# Designing a minibinder against archaeal GrpE

Target, archaeal protein GrpE: MSEDSPEEETVEVTVEEPEVEPEPVDPLTEALQRAETAEKEIAYKEADLQNARKRFAQDRADLVRYGAQHLARRMISVLLDVERGLSTTGDDDGPAAGALRLLHDRLIAELKAAGVVRIEAKGHAFDPSKMEAITTVPASDEHPAGQVIEELEAGFMLHDRVLQASRVVVAA

Starting minibinder: GEVREARFDGRTARAVQRGDYGLIVLQFPPADDADELIEEAARFLRSRGYEVSILRRRYEAVIKRADGSPLTAEDIARELARR

Modelled complex:
Amino acid sequence: MSEDSPEEETVEVTVEEPEVEPEPVDPLTEALQRAETAEKEIAYKEADLQNARKRFAQDRADLVRYGAQHLARRMISVLLDVERGLSTTGDDDGPAAGALRLLHDRLIAELKAAGVVRIEAKGHAFDPSKMEAITTVPASDEHPAGQVIEELEAGFMLHDRVLQASRVVVAA
Amino acid sequence: GEVREARFDGRTARAVQRGDYGLIVLQFPPADDADELIEEAARFLRSRGYEVSILRRRYEAVIKRADGSPLTAEDIARELARR
């Protein structure tokens, strides 16, 4: 606020009859009120700054921890292509098959070093947070209800985040 | 599992039986048009009453009968040969 009256001259006074105006506050009381307001504003700004620092630290940690997730998904595609090549090579022990096995092992090791690991699905309980059931088959003594019977497509985690869900067959 | 050669629109694929629970995996070799071919094969098999799920990254389709009755790789190869 505010406006102030014509003899505003002065400062805050006047105008008017209606003003309504209570007597102007003496200078000491006004100064103390301004100081109190400023102290509240400083406290609010300090809290805001601390909250901003917390958010920035959290955002930075997330970037460091998960920043490679898009590249990791693309590298998983390459890994799966290598696995497909190995399945079509069978038990060939020629140099090309050997090179492909070495590449496969190296890709797994490099992904693991970056925190990317395969989801263990076959023989484990179905977990809908990490897995997608493509179809179900009847449960039996060999395959209890809720067990993953087969992994149709491998899934992967980056640390505690799912990059790619396993696609599985579940006993129901 | 049992494997059968399957032909569809003049192209060759493999029908592979997975386990004893009546699932067939249809596999096409990698090619520029493999995605289209899998989509067409899935569409055809769905029109014949099968449940089909596509695993695009593997160029594969997973097939079962809608009523859950047993399915063999030969059954799928025969169906695809109609086209």
């Amino acid at each position: 606020m505010s406006e102030d009256s014509p003899e505003e001259e002065t400062v805050e006074v006047t105008v008017e009859e209606p003003e309504v105006e209570p007597e102007p506050v003496d200078p000491l009381t006004e100064a103390l009120q301004r100081a109190e307001t400023a102290e509240k504003e400083i406290a609010y700004k300090e809290a805001d700054l601390q909250n901003a620092r917390k958010r920035f630290a959290q955002d930075r940690a997330d970037l460091v921890r998960y920043g490679a997730q898009h590249l990791a998904r693309r590298m998983i595609s390459v890994l799966l292509d290598v696995e497909r090549g190995l399945s079509t090579t069978g038990d060939d022990d020629g140099p090309a098959a050997g090179a492909l096995r070495l590449l496969h092992d190296r890709l797994i090791a490099e992904l693991k070093a970056a925190g990317v690991v395969r989801i263990e699905a076959k023989g484990h309980a179905f977990d809908p947070s990490k897995m997608e059931a493509i179809t179900t088959v009847p449960a039996s003594d060999e395959h209890p209800a809720g067990q993953v019977i087969e992994e149709l497509e491998a899934g992967f985690m980056l640390h505690d985040r799912v990059l790619q869900a396993s696609r599985v067959v579940v006993a129901a | 599992g049992e494997v059968r050669e399957a032909r569809f629109d003049g192209r060759t694929a493999r029908a592979v039986q997975r386990g004893d629970y009546g699932l067939i995996v249809l596999q096409f070799p990698p090619a520029d048009d493999a995605d289209e071919l899998i989509e067409e094969a899935a569409r055809f098999l769905r029109s014949r009453g099968y449940e089909v799920s596509i695993l695009r990254r593997r160029y594969e389709a997973v097939i079962k009968r809608a009523d859950g009755s047993p399915l063999t790789a030969e059954d799928i190869a025969r169906e695809l040969a109609r086209r």

All structures and binding outcomes here come from a prediction model, not from measurement.

## Design 1

Problem. Binder strand residue Leu23 rests on target Thr135 and Val169, and Val62 on target Leu152. What follows from Leu23 to Ser with Val62 to Thr?

Solution. The predicted effect is strongly negative, and the starting design stays. The model finds no reliable binding position. Both substitutions put hydroxyls against largely nonpolar surface, probably weakening the packing.

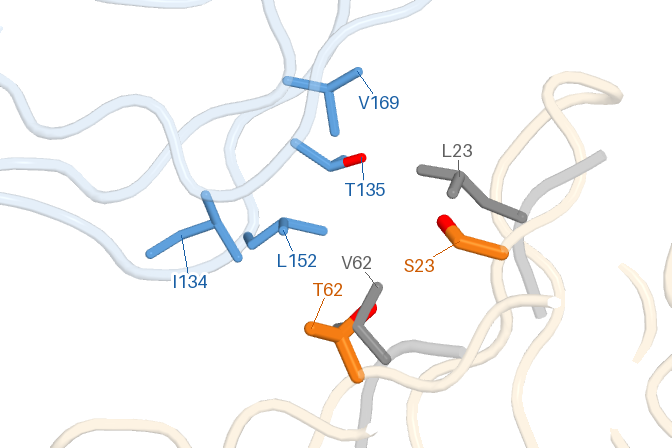
Leu23 to Ser and Val62 to Thr near target Thr135, Leu152 and Val169, with old side chains gray, new ones orange and target residues blue. Only one of the repeated predictions is pictured each time, with dashes for its possible hydrogen bonds; the description keeps to bonds found in a majority of the models.

## Design 2

Problem. Binder Ser53, on a strand, grazes target Ile134, while Gly49 and Glu60 make no lasting contact. How do Gly49 to Asp, Ser53 to Asn and Glu60 to Lys fare?

Solution. They are predicted to be helpful and are carried forward. Asn53 packs against target Ile134, Lys60 brushes target Leu152, and Asp49 stays free. Binder Arg56 gains hydrogen bonds to the target backbone. A closer fit may explain the gain, though no substitution is isolated.

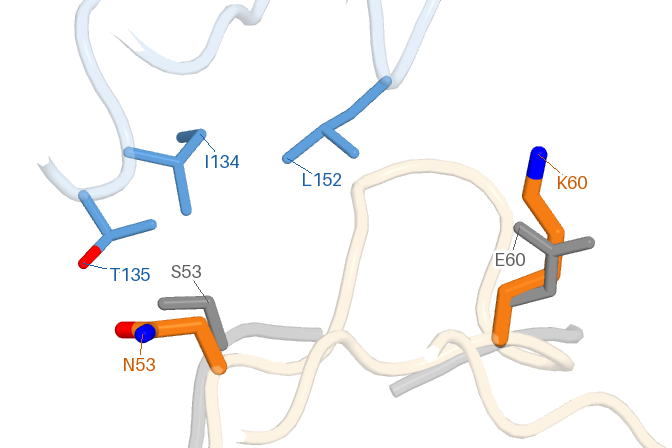
Ser53 to Asn and Glu60 to Lys near target Ile134, Thr135 and Leu152.

## Design 3

Problem. Binder loop residue Arg56 lies against target Glu153, Gln164 and Arg167 and bonds to the backbone of target Ala154 and Ala165. Lys60 brushes target Leu152. What about Arg56 to Asn with Lys60 to Ile?

Solution. By the model, this design is less likely to bind than design 2. Asn56 reaches only target Glu153, and Ile60 loses touch. Contacts given up without replacement may be the cost.

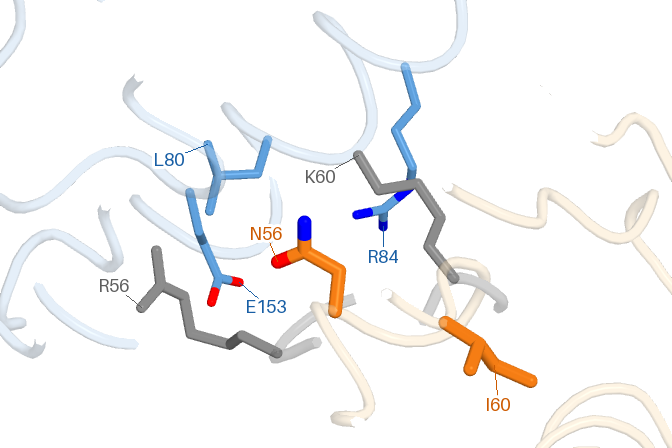
Arg56 to Asn and Lys60 to Ile near target Leu80, Arg84 and Glu153, with the old binder laid onto the new pose.

## Design 4

Problem. Beside binder Arg56, Arg57 packs against target Leu80 and forms a salt bridge with target Asp81. What do Arg56 to Gln and Arg57 to Gly do?

Solution. The pair is predicted to be harmful. Both positions retain only backbone hydrogen bonds to target Glu153. Glycine offers neither charge nor packing, which probably loosens the hold on the target helix.

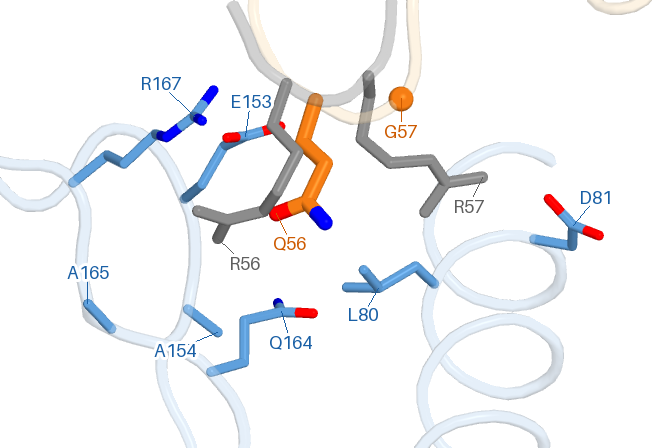
Arg56 to Gln and Arg57 to Gly near target Leu80, Asp81, Glu153 and Arg167.

## Design 5

Problem. Binder Leu23 now touches target Val137 and Val169, and Val62 still meets target Leu152. How does Leu23 to Glu with Val62 to Leu compare?

Solution. The design is far less likely to bind, by the model, which cannot place it reliably. Burying a charge among valines is probably costly, and the larger leucine may crowd the interface.

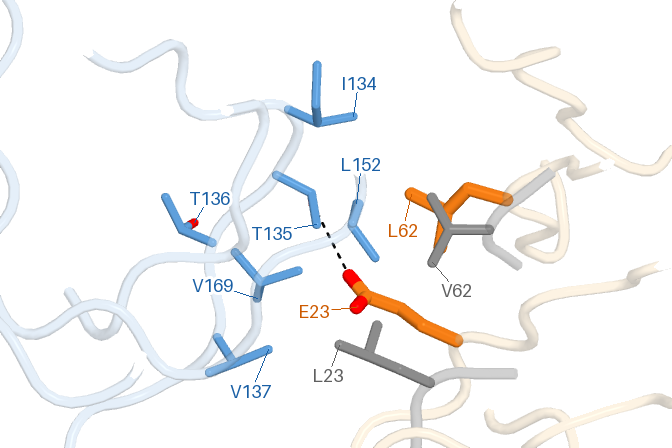
Leu23 to Glu and Val62 to Leu near target Val137, Leu152 and Val169.

## Design 6

Problem. Binder Asn53 contacts target Ile134, Arg56 spans target Glu153 to Arg167, and Arg57 pairs with target Asp81. What comes of Asn53 to His, Arg56 to Val and Arg57 to Phe?

Solution. The predicted effect is negative. His53 still meets target Ile134, Val56 touches target Arg167, and Phe57 covers target Leu80 and Glu153. This packing apparently cannot replace the arginines' polar contacts, including the salt bridge.

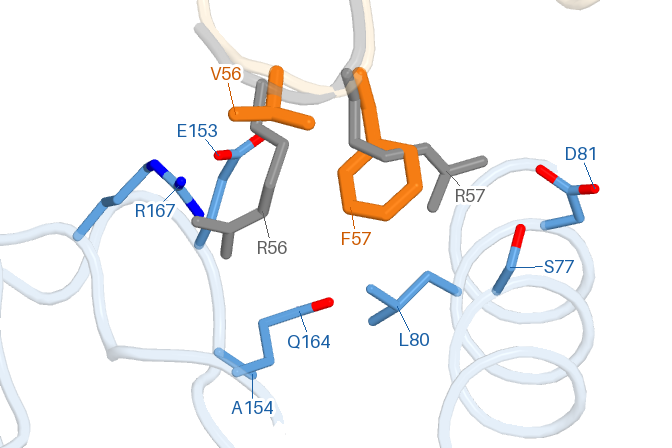
Arg56 to Val and Arg57 to Phe near target Leu80, Asp81, Glu153 and Arg167.

## Design 7

Problem. Binder Arg18 grazes target Glu150, while strand residue Lys64 hydrogen-bonds to target Thr135 and the backbone of target Thr136. What happens with Arg18 to Ser and Lys64 to Glu?

Solution. The model predicts harm. Ser18 still grazes its partner, but Glu64 loses the hydrogen bonds. Glutamate cannot donate to a backbone carbonyl as lysine can, a plausible cause.

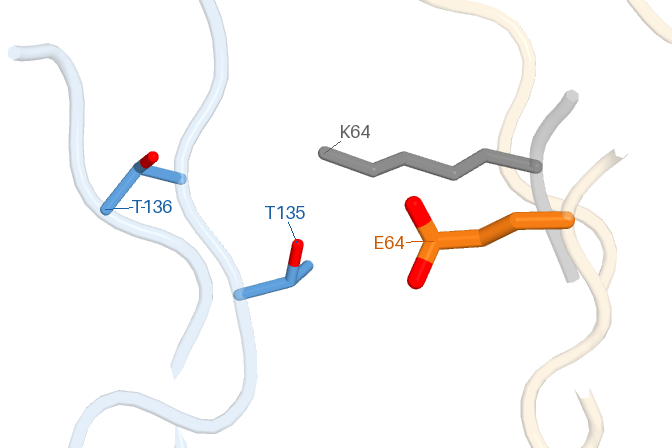
Lys64 to Glu near target Thr135 and Thr136.

## Design 8

Problem. Binder strand residue Glu51 lightly touches target Thr135, which Lys64 also contacts. What if Glu51 to Tyr accompanies Lys64 to Glu?

Solution. This design is less likely to bind, by the model, so design 2 remains the best design so far. Tyr51 finds no steady partner. Glu64 bonds to target Thr135 but again misses the backbone of target Thr136, suggesting that this link matters.

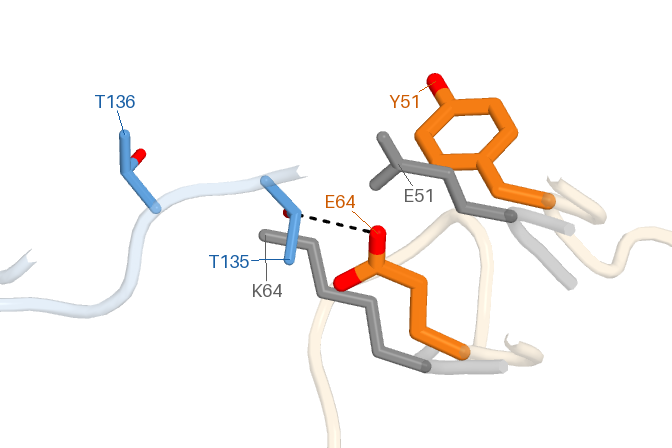
Lys64 to Glu and Glu51 to Tyr near target Thr135 and Thr136.

## Design 9

Problem. Binder Val16, on a strand, has no stable target contact. Arg56 has many, including a close approach to the like-charged target Arg167. How do Val16 to Ile and Arg56 to Pro fare?

Solution. The predicted effect is positive, and both are kept. Ile16 stays off the target, Pro56 packs against target Arg167, and binder Leu55 gains target Ile134. Asn, Gln and Val also removed the charge without a predicted gain, so proline's stiffening of the loop is a likelier reason. Ile16 may contribute too.

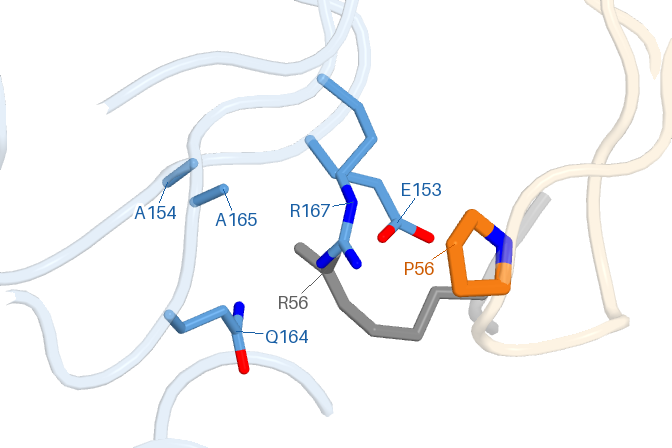
Arg56 to Pro near target Glu153, Gln164 and Arg167.

## Design 10

Problem. Binder strand residue Arg14 and loop residue Gln27 both hydrogen-bond to target Ser87. What is the effect of Arg14 to Ile with Gln27 to Val?

Solution. The pair is predicted to be harmless but no improvement, so design 9 stays. Both new side chains pack against target Thr88, perhaps making up for the lost bonds.

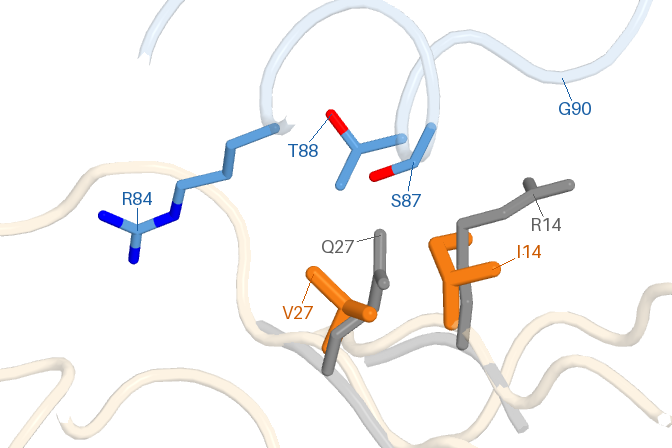
Gln27 to Val and Arg14 to Ile near target Ser87 and Thr88.

## Design 11

Problem. Binder Ala31 and Ala34 skim target Arg84, and loop residue Leu55 sits against target Ile134, Leu152 and Glu153. What follows from Ala31 to Phe, Ala34 to Lys and Leu55 to Tyr?

Solution. Together they are predicted to be very harmful. Phe31 loses contact, Lys34 brings positive charge near target Arg84, and Tyr55 misses target Ile134. Repulsion and a poorer fit could both contribute.

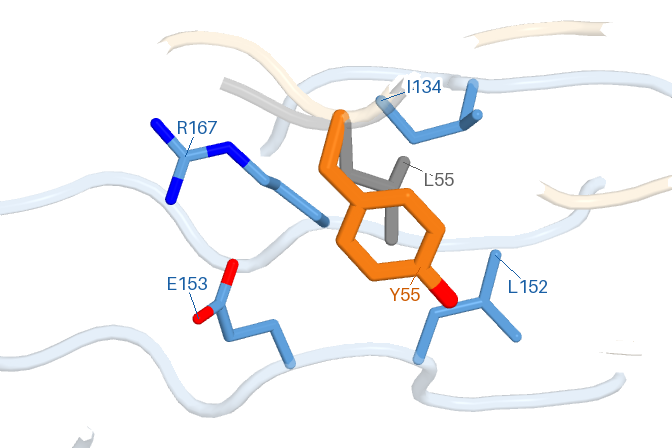
Leu55 to Tyr near target Ile134, Leu152 and Glu153.

## Design 12

Problem. Binder strand residue Lys60 now hydrogen-bonds to the backbone of target Leu152, while Ala13 has no steady contact. How do Ala13 to Val and Lys60 to Asp compare?

Solution. Their predicted effect is negative. Val13 remains free, and Asp60 trades the backbone bond for a salt bridge with target Arg84. The new charge pair seems a poor exchange.

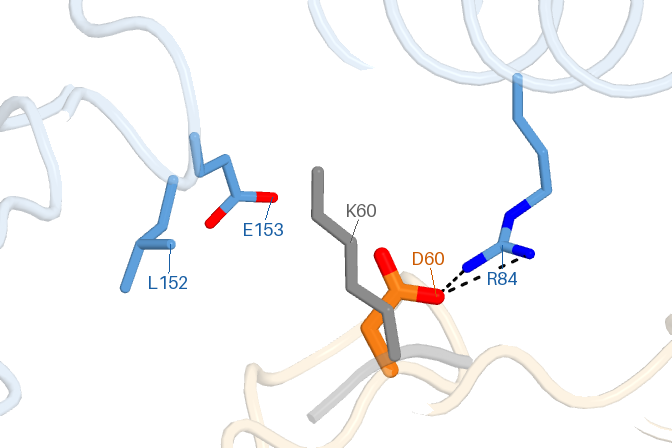
Lys60 to Asp near target Arg84, Leu152 and Glu153.

## Design 13

Problem. Binder Arg14 bonds to the backbone of target Ser87, and the backbone of loop residue Phe28 bonds to target Arg84. What do Arg14 to Gln and Phe28 to Tyr do?

Solution. By the model, the design is more likely to bind, and it becomes the best design so far. The binder shifts, Gln14 lets go, and Tyr28 lies along target Arg84, Gly85 and Thr88. Binder Asp20 and Tyr21 also gain contacts. The ring's fit over the small glycine may help, though either substitution could drive the shift.

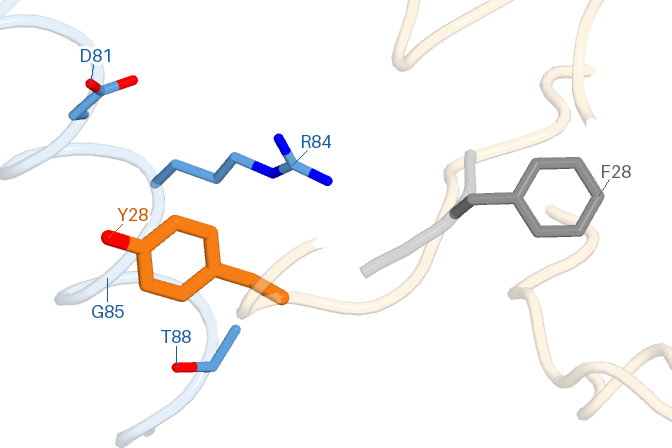
Phe28 to Tyr near target Arg84, Gly85 and Thr88, with the old binder laid onto the new pose.

## Design 14

Problem. In binder loops, Asp20 rests on target Val137 and Tyr59 on target Arg84. What about Asp20 to Gly with Tyr59 to Phe?

Solution. The predicted effect is neutral, and neither is kept. Gly20 only grazes target Val137, while Phe59 preserves the packing, suggesting that the hydroxyl at 59 is dispensable.

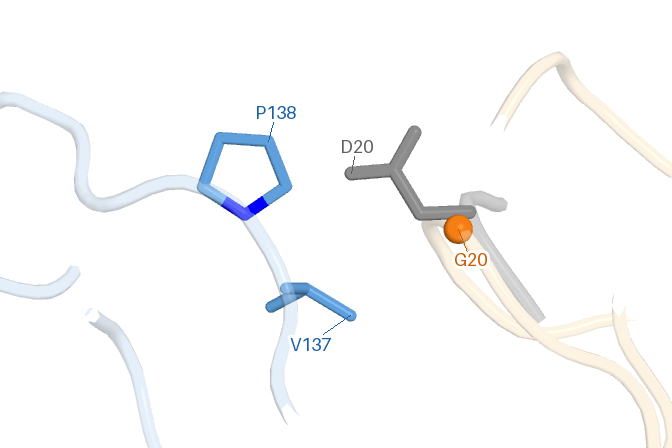
Asp20 to Gly near target Val137 and Pro138.

## Design 15

Problem. Binder Asp20 contacts target Val137, and Pro56 contacts target Arg167. What comes of Asp20 to Ile and Pro56 to Ile?

Solution. The predicted effect is sharply negative, with no dependable pose left. Contacts cannot explain this, but isoleucine may suit these loop shapes poorly.

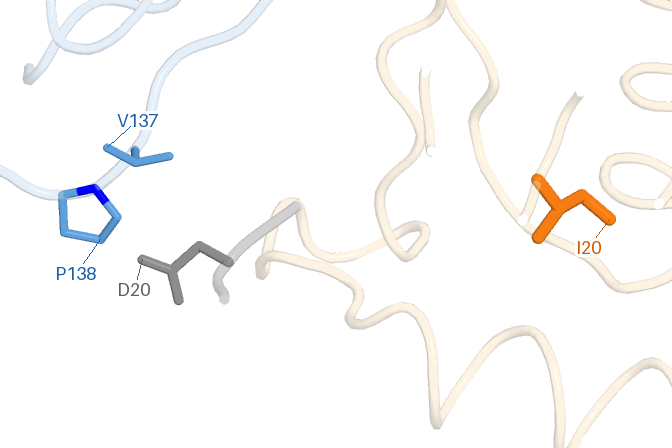
Asp20 to Ile near target Val137 and Pro138, with the variant laid onto the earlier design's pose.

## Design 16

Problem. Binder Tyr28 covers target Arg84, Gly85 and Thr88, and Lys60 bonds to the backbone of target Leu152. How do Tyr28 to Phe and Lys60 to Asp fare?

Solution. The model makes this design much less likely to bind. The pose moves, Phe28 just brushes target Arg84, and Asp60 again pairs with that arginine. The drop exceeds that of design 12, hinting that Tyr28 matters, although the backgrounds differ.

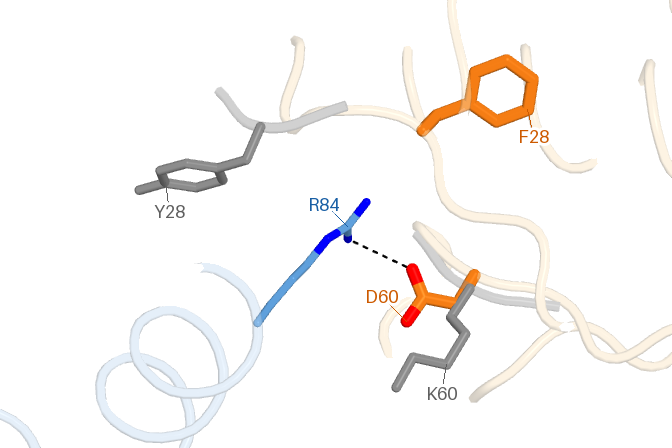
Tyr28 to Phe and Lys60 to Asp near target Arg84, with the old binder laid onto the new pose.

## Design 17

Problem. Binder Arg57 contacts target Ser77, Leu80, Asp81 and Glu153, while Tyr59 leans on target Arg84. What follows from Arg57 to Phe with Tyr59 to Met?

Solution. The pair is predicted to be very harmful. Both residues still pack, but position 57 loses its salt bridge and hydrogen bonds, and binder Leu26 and Gln27 lose their backbone bonds to target Arg84. As in designs 4 and 6, removing Arg57 is a likely cause.

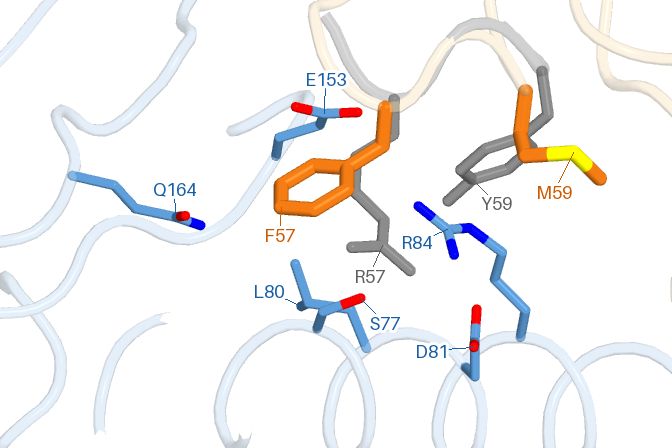
Arg57 to Phe and Tyr59 to Met near target Leu80, Asp81, Arg84 and Glu153.

## What the target wants

The best overall is design 13, which the model places confidently and finds far more likely to bind than the start.

Final sequence: GEVREARFDGRTAQAIQRGDYGLIVLQYPPADDADELIEEAARFLRSRDYEVNILPRRYKAVIKRADGSPLTAEDIARELARR

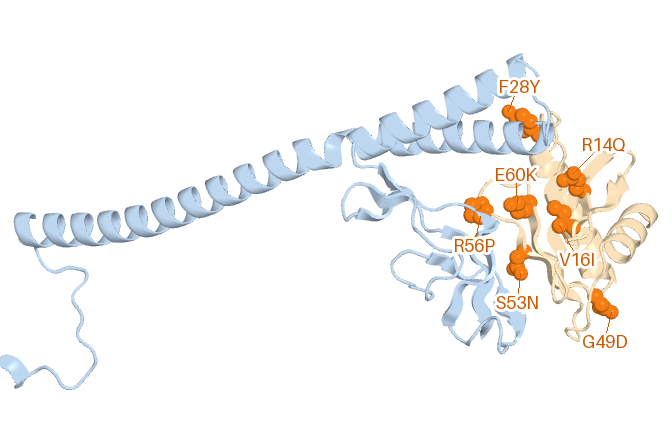
The final complex, with the target pale blue, the binder pale orange and side chains that differ from the start as orange spheres.

Because substitutions came in groups, advice on single positions is inferred. Against the target's helix, the predictions favor binder Arg57 for pairing with target Asp81, Tyr28 over target Gly85 and Thr88, and an aromatic ring at binder position 59 beside target Arg84.

Against the target's strands, they favor nonpolar binder Leu23, Leu55 and Val62 around target Ile134 and Leu152, with a rigid Pro56 beside target Arg167. Binder Lys60 and Lys64 supply hydrogen bonds to the target backbone, while binder Arg18 and Tyr21 engage target Glu150.

The predictions disfavor polar side chains at binder position 23, acids at 60 or 64, and replacing Arg57. Added bulk at 55 or 62 and positive charge at 34 are also suspect.